# Designing a nanobody against a Lachnospiraceae GNAT family acetyltransferase

Target acetyltransferase sequence, possibly a single domain: MITDHNLPLNYIKKENLTGSYQGMRFMFTKEEEGLLVYIWPEPYCFEKTEDAKKTAKLFDFSEEGKLAAIDWMNEQYQARKSEWQSAVDY

Starting nanobody sequence: QVQLVESGGRLVQTGGSLRLSCAASGDTFSILKIGWFRQAPGKEREFVAAIYWSGGLSYYADSVAGRFTISRDNAKNTVALQMNSLKPEDTAIYYCAADLKDPYLRRWAYWGQGTQVTVSS

This is the structural model for those sequences.
């Protein structure tokens, strides 16, 4: 389960923040006044992954929006678990 | 240089639907994504939706998510905004804008003239 650990908004305000969770990669970005979150399956970085494999959603740039983003990412992980688990298979 | 022209804005009733179109021309290879923004009288411009020019990845403001759909027709160099379940709060001038691949340029560098959408109660 993805948690709020080490996802500081002050960092995201200045830099993209990337990570992964068990075959699902993610990136937090600041977009205009919002928090834009991308998810996609491993193994490639954002730039090398086809856009068709990516999902994006915009949240408020706030602690409340970040918590909503984490909830959404955990929902997506569970709902699409075979996609993320297939990406880590050999 | 990129030129953008919006069309399709009109008066519709609450609960109705409307489809806006944005036609892009000029140096379209320089486009990273096309976005829709809107501005109601006396309010600041706000983001509505965006789509990547290549590949079609899209995202939405929370206020329109689930009601609006952005799409791209690569063959026609157009981007559409399908607006369903319209509310009076959606009344605004709608603009399309181009965000370019070059990171040294300002974000959303090119804008269309706008198209008026009015949602009556």
């Amino acid at each position: 389960m993805i948690t709020d650990h080490n996802l500081p908004l002050n960092y995201i305000k200045k830099e993209n923040l990337t990570g992964s969770y068990q075959g699902m990669r993610f990136m937090f970005t600041k977009e205009e006044e919002g928090l834009l979150v991308y998810i996609w399956p491993e193994p490639y970085c954002f730039e090398k992954t086809e856009d068709a494999k990516k999902t994006a959603k915009l949240f408020d740039f706030s602690e409340e929006g970040k918590l909503a983003a984490i909830d959404w990412m955990n929902e997506q992980y569970q709902a699409r678990k075979s996609e993320w688990q297939s990406a880590v298979d050999y | 240089q990129v030129q953008l022209v919006e069309s399709g804005g009109r008066l519709v009733q609450t609960g109705g639907s409307l489809r806006l179109s944005c036609a892009a021309s000029g140096d379209t290879f320089s486009i990273l994504k096309i976005g829709w923004f809107r501005q109601a009288p006396g309010k600041e411009r706000e983001f509505v939706a965006a789509i990547y020019w290549s590949g079609g990845l899209s995202y939405y403001a929370d206020s329109v998510a689930g009601r609006f759909t952005i799409s791209r027709d690569n063959a026609k160099n157009t981007v559409a905004l399908q607006m369903n379940s319209l509310k009076p709060e959606d009344t605004a001038i709608y603009y399309c804008a181009a965000d370019l691949k070059d990171p040294y340029l300002r974000r959303w560098a090119y804008w269309g003239q706008g198209t008026q959408v009015t949602v009556s109660s």

The site spans the target's strand residues Glu31, Leu36, Tyr38, Thr55, Ala56 and Leu58, with Asp51 in a helix and Lys54 in a loop. The nanobody's Lys33 (CDR1) and Arg107 (CDR3) form salt bridges to Glu31. In CDR2, Tyr52 and Tyr59 hydrogen-bond to Tyr38 and Glu31 respectively, while Leu57 lies between them on the target surface. Framework Phe47 rests on the target's Leu58.

All structures and binding effects here are computed, not measured. Numbering is sequential along each chain, rather than by an antibody scheme. Mutations are in the nanobody, and each mutant is compared with the parent sequence, the best design up to that point.

## The CDR loops against the target's strands

Is Y52W predicted to improve on the parent sequence? Yes, and it is carried forward. Tyr52's hydrogen bond to the target's Tyr38 gives way to packing by the larger tryptophan ring. The nanobody's Lys33, Phe47 and Tyr59 pick up the target's Glu33, while Tyr59 and Arg107 lose their bonds to Glu31, so the gain may not be purely local.

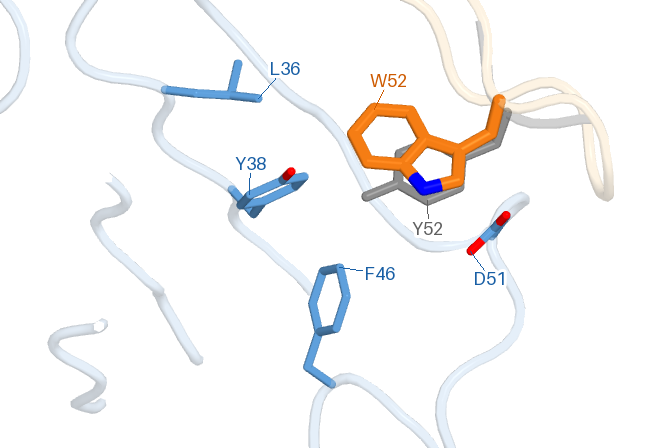
Y52W near the target's Tyr38 and Asp51, with the old side chain gray, the new one orange and target residues blue. Throughout, dashed lines are the polar contacts of just the one model drawn; the text goes by what most predictions agree on, which may be fewer bonds.

Which better describes G55E+L57F+Y59N+R107I, a stronger or a weaker binder? A far weaker one, by prediction, with no reliable placement on the target. In the parent, Leu57 and Tyr59 cover the target's strands, Gly55 grazes Asp51 and Arg107 leans on Glu32. No single mutation can be blamed.

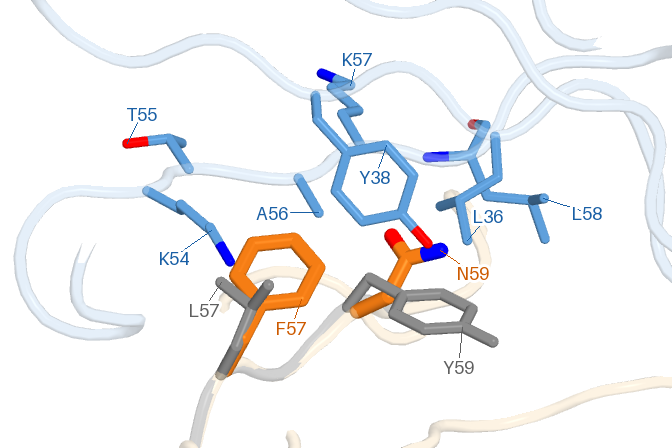
L57F and Y59N, overlaid on the parent's pose, near the target's Leu36, Tyr38 and Ala56.

Could S58R weaken the interaction? Yes, it is predicted to. Serine and arginine at this CDR2 position both only brush the target's Ala56, so the contacts do not explain the loss.

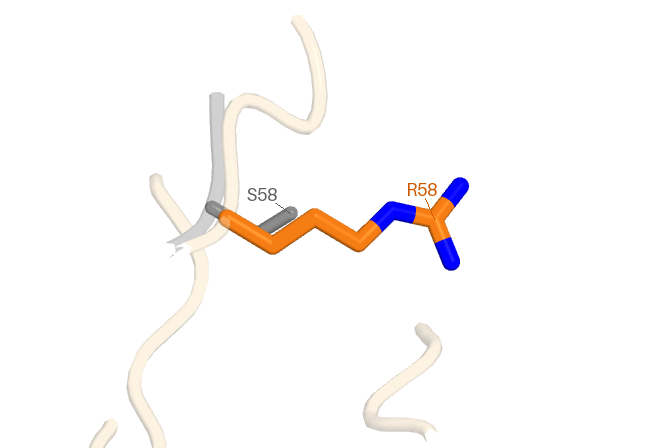
S58R, with no target residue close enough to draw.

Is the Y59W mutant a stronger binder than the parent sequence? No, it is predicted to be far weaker, and its pose is uncertain. Tyr59 hydrogen-bonds to the target's Glu33 and packs against Leu36, Ala56 and Leu58. Tryptophan lacks the hydroxyl and may be too broad for that space.

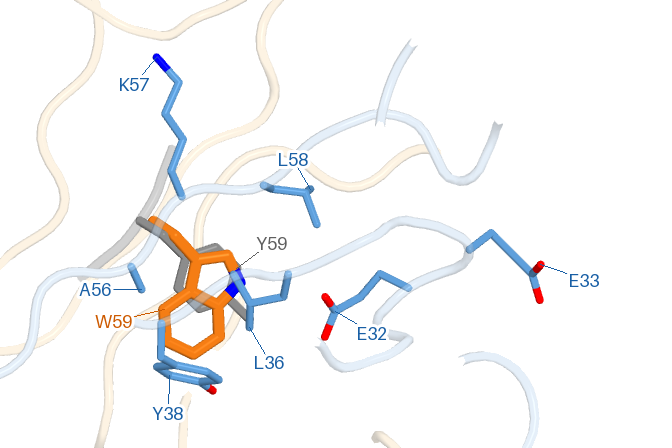
Y59W near the target's Glu33, Leu36, Ala56 and Leu58.

Is W108Y predicted to strengthen or weaken binding? To weaken it. In CDR3, Trp108 packs against and hydrogen-bonds to the target's Glu33, whereas tyrosine bonds to Glu31. The nanobody's Lys33, Phe47 and Tyr59 also lose contacts with Glu33, which new ones with Glu32 and Tyr38 apparently do not offset.

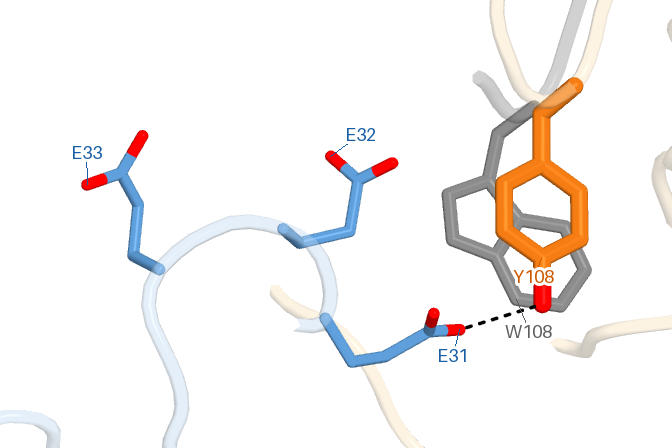
W108Y beside the target's Glu31, Glu32 and Glu33.

Is K33R+W52F+S58T+W108Y expected to be an improvement? No, it is a large step backward, and no convincing complex emerges. The mutations alter the lysine that bridges the target's Glu31 and Glu33, the tryptophans on Tyr38 and Glu33, and a peripheral serine. Their effects cannot be separated.

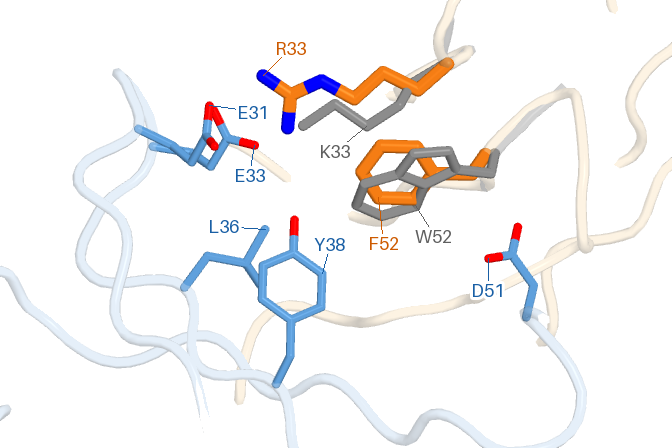
K33R and W52F, overlaid on the parent's pose, near the target's Glu31, Glu33 and Tyr38.

Is W52F+G56A+D99K+W108Y better described as a stronger binder or a weaker one? It is predicted to be far stronger and becomes the parent sequence. In CDR3, Asp99 sat near the like-charged Glu31 of the target; Lys99 forms a salt bridge with it. The pose shifts, and Tyr108 engages Glu31 and Glu32 instead of Glu33.

In CDR2, Phe52 reaches the target's Phe46 and Asp51 as well as Tyr38. Ala56 packs on the target's Asp51 and Ala52, where glycine made no steady contact, and Ser54 gains a hydrogen bond to Asp51. Replacing repulsion with attraction is a plausible contributor, but no mutation can be credited alone. W108Y, unfavorable by itself, is carried forward with the rest.

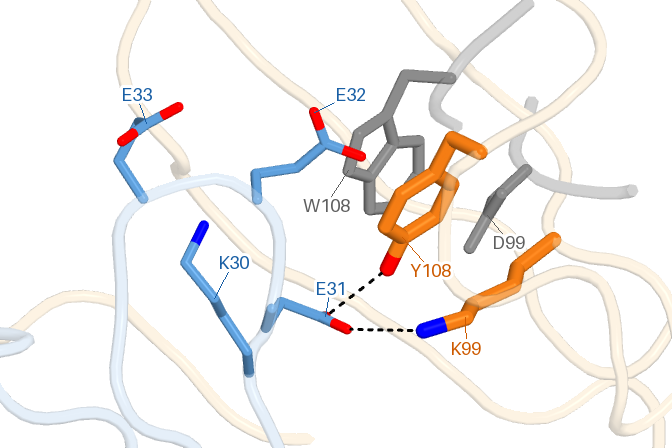
W108Y and D99K beside the target's Glu31, Glu32 and Glu33.

## CDR2 between the strands and the helix

Could L57E weaken binding? Yes, a large loss is predicted, with no dependable pose. Leu57 nestles against the target's Tyr38, Asp51, Lys54 and Thr55. Glutamate would put a negative charge in that packed space, close to Asp51.

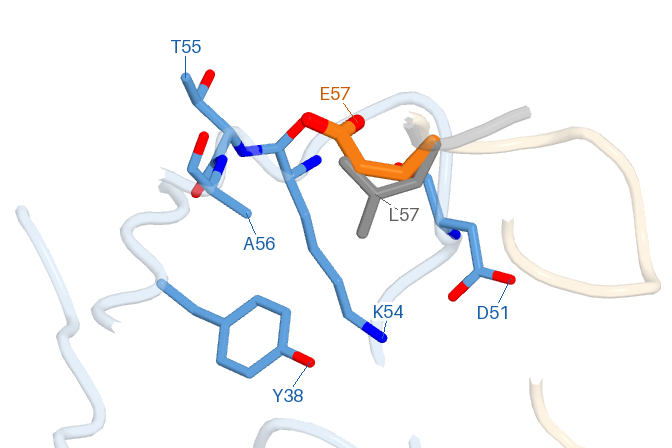
L57E, overlaid on the parent's pose, among the target's Tyr38, Asp51, Lys54 and Thr55.

Does F52R give a stronger binder? Yes, by prediction, and it joins the parent sequence. Arginine gives up phenylalanine's contact with the target's Tyr38 but still packs on Phe46 and Asp51. It adds a salt bridge to Asp51, which seems to outweigh the like charge of the target's nearby Lys54. The nanobody's Lys33, Phe47 and Tyr59 also gain contacts with Glu32.

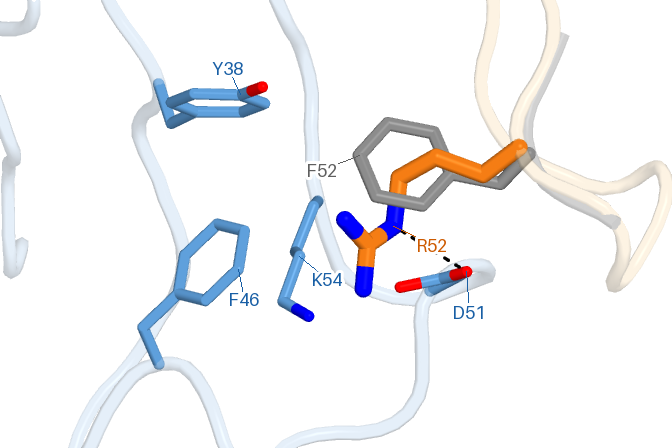
F52R near the target's Phe46, Asp51 and Lys54.

Is Y59F expected to strengthen or weaken binding? To weaken it greatly. Phenylalanine still packs on the target's Leu36 and Ala56 but cannot make tyrosine's hydrogen bond to Glu32. The nanobody's Lys33, Phe47 and Tyr108 lose contacts with Glu32 too, suggesting that the hydroxyl helps organize this patch.

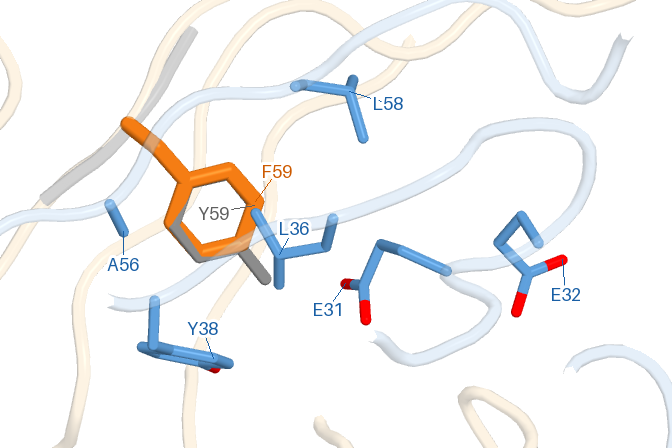
Y59F near the target's Glu31, Glu32, Leu36 and Ala56.

Does L57Y improve on the parent sequence? No, it is predicted to be much worse. Like leucine, tyrosine touches the target's Tyr38, Asp51 and Lys54, though it trades Thr55 for Ala56. The nanobody's Arg52, Ser54 and Ala56 each lose a packing contact with the target's helical residues, as though the bulkier ring pushes the loop away.

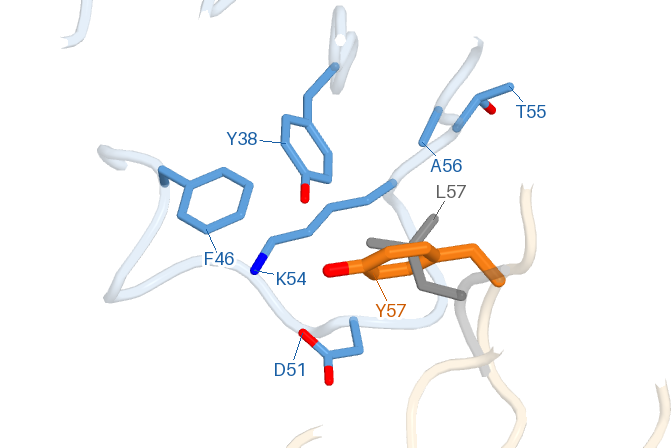
L57Y among the target's Tyr38, Asp51, Lys54 and Ala56.

Which describes R52S, stronger or weaker binding? Weaker, by prediction. Serine hydrogen-bonds to the target's Asp51 but loses arginine's salt bridge and its packing on Phe46. A short, neutral side chain seems to be only a partial substitute.

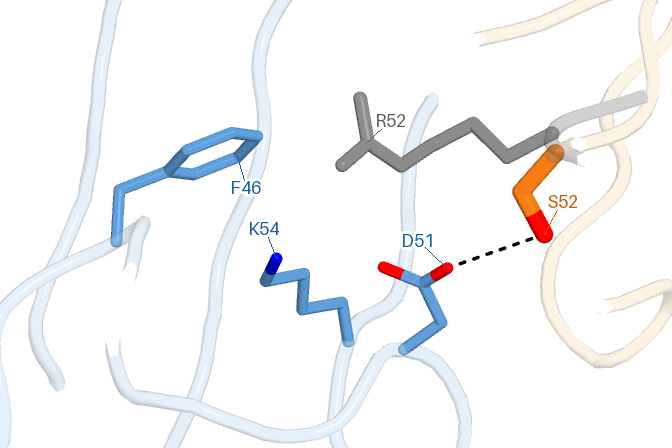
R52S near the target's Phe46, Asp51 and Lys54.

Could L57D weaken the interaction? Yes, severely in the prediction, which finds no trustworthy pose. Aspartate is close to leucine in size, but it probably pays for shedding water to fit between the target's Tyr38 and the like-charged Asp51.

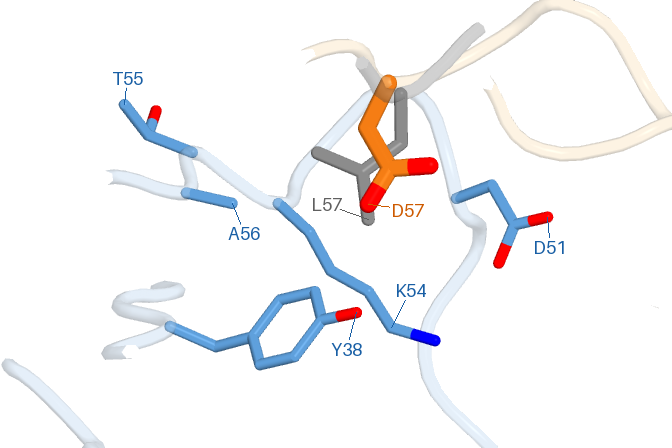
L57D among the target's Tyr38, Asp51, Lys54 and Thr55.

Is the L57R mutant a stronger binder? No, it is predicted to be far weaker, again without a settled pose. Leucine's niche by the target's Tyr38 is flanked by both Asp51 and Lys54. Since either charge and a larger ring all fare badly, it appears to need a compact, nonpolar side chain.

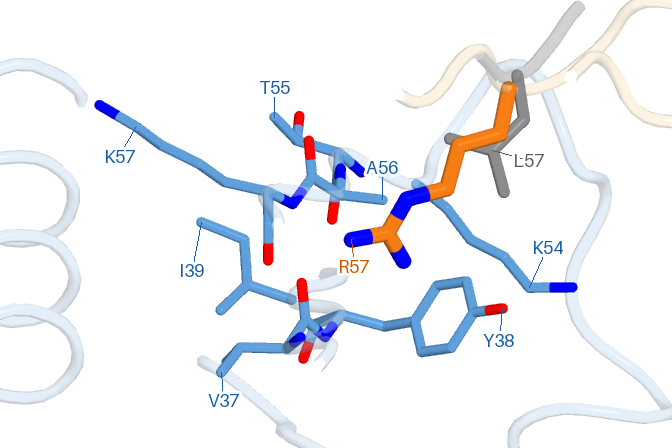
L57R, overlaid on the parent's pose, near the target's Tyr38, Lys54 and Thr55.

## Around the target's acidic residues

Is S54L+Y59S+R106K+Y108G predicted to strengthen or weaken binding? To weaken it sharply, leaving the placement uncertain. The mutations remove the side chains that hydrogen-bond to the target's Asp51 (Ser54) and Glu32 (Tyr59 and Tyr108), while Arg106 only skims the target's Asn16. Losing those bonds is a plausible cause, though none is isolated here.

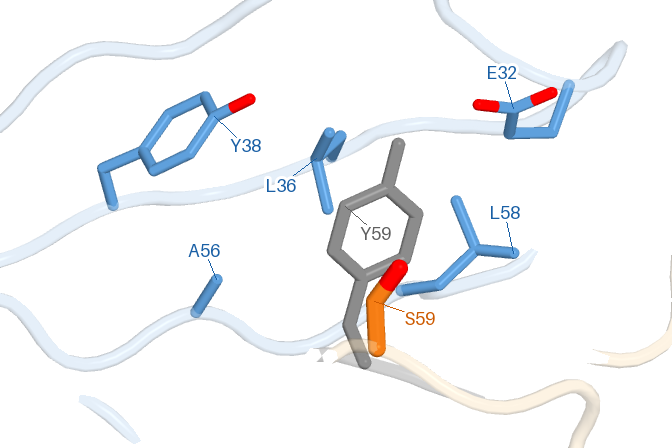
Y59S, overlaid on the parent's pose, near the target's Glu32, Leu36 and Ala56.

Is R52Y+S54R+Y59E+Y108L expected to be an improvement? No, it falls far behind and yields no credible complex. It replaces the Arg52 and Ser54 that bond to the target's Asp51, and both tyrosines on Glu32. The new Glu59 could also repel Glu32, but the blame cannot be divided.

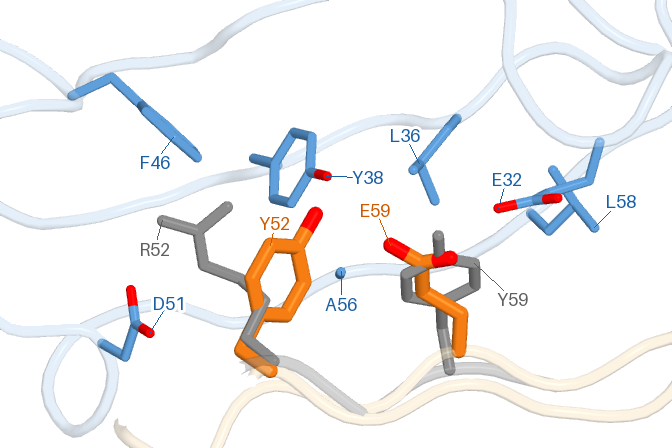
Y59E and R52Y, overlaid on the parent's pose, near the target's Glu32, Phe46 and Asp51.

Is K33L better described as a stronger binder or a weaker one? A far weaker one, as predicted. In CDR1, Lys33 forms salt bridges with the target's Glu31 and Glu32; leucine makes only glancing contact with Glu31. The nanobody's Phe47 and Tyr59 also let go of Glu32, suggesting that the positive charge anchors this region.

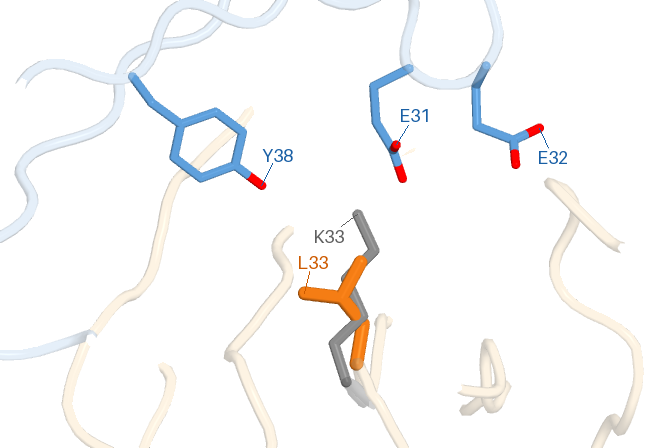
K33L near the target's Glu31, Glu32 and Tyr38.

## What this target wants from a binder

The best design carries Y52R+G56A+D99K+W108Y relative to the start. It is predicted to bind far better, with a confidently modelled interface.

Final nanobody sequence: QVQLVESGGRLVQTGGSLRLSCAASGDTFSILKIGWFRQAPGKEREFVAAIRWSGALSYYADSVAGRFTISRDNAKNTVALQMNSLKPEDTAIYYCAAKLKDPYLRRYAYWGQGTQVTVSS

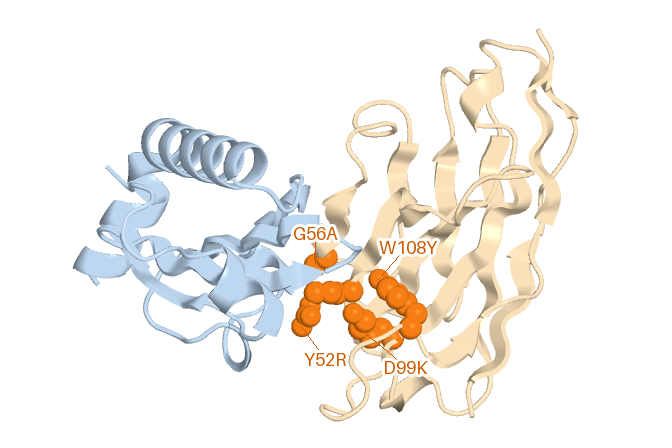
The final complex, with the target pale blue, the nanobody pale orange and side chains that differ from the start as orange spheres.

The predictions favor positive charge facing the target's acids: Lys33 at Glu31 and Glu32, Lys99 at Glu31, and Arg52 at Asp51, where its long side chain also reaches Phe46. They favor compact, nonpolar Leu57 against the target's Tyr38, and Tyr59 with its ring on Leu36 and Ala56 and its hydroxyl on Glu32.

The nanobody's Phe47, Ser54, Ala56 and Tyr108 complete the interface. Lys99, Ala56 and Tyr108 are supported only as part of a combination, and Tyr108 is unfavorable when introduced alone.

The predictions argue against charge or extra bulk at nanobody position 57, phenylalanine or tryptophan at 59, leucine at 33, serine at 52 and arginine at 58.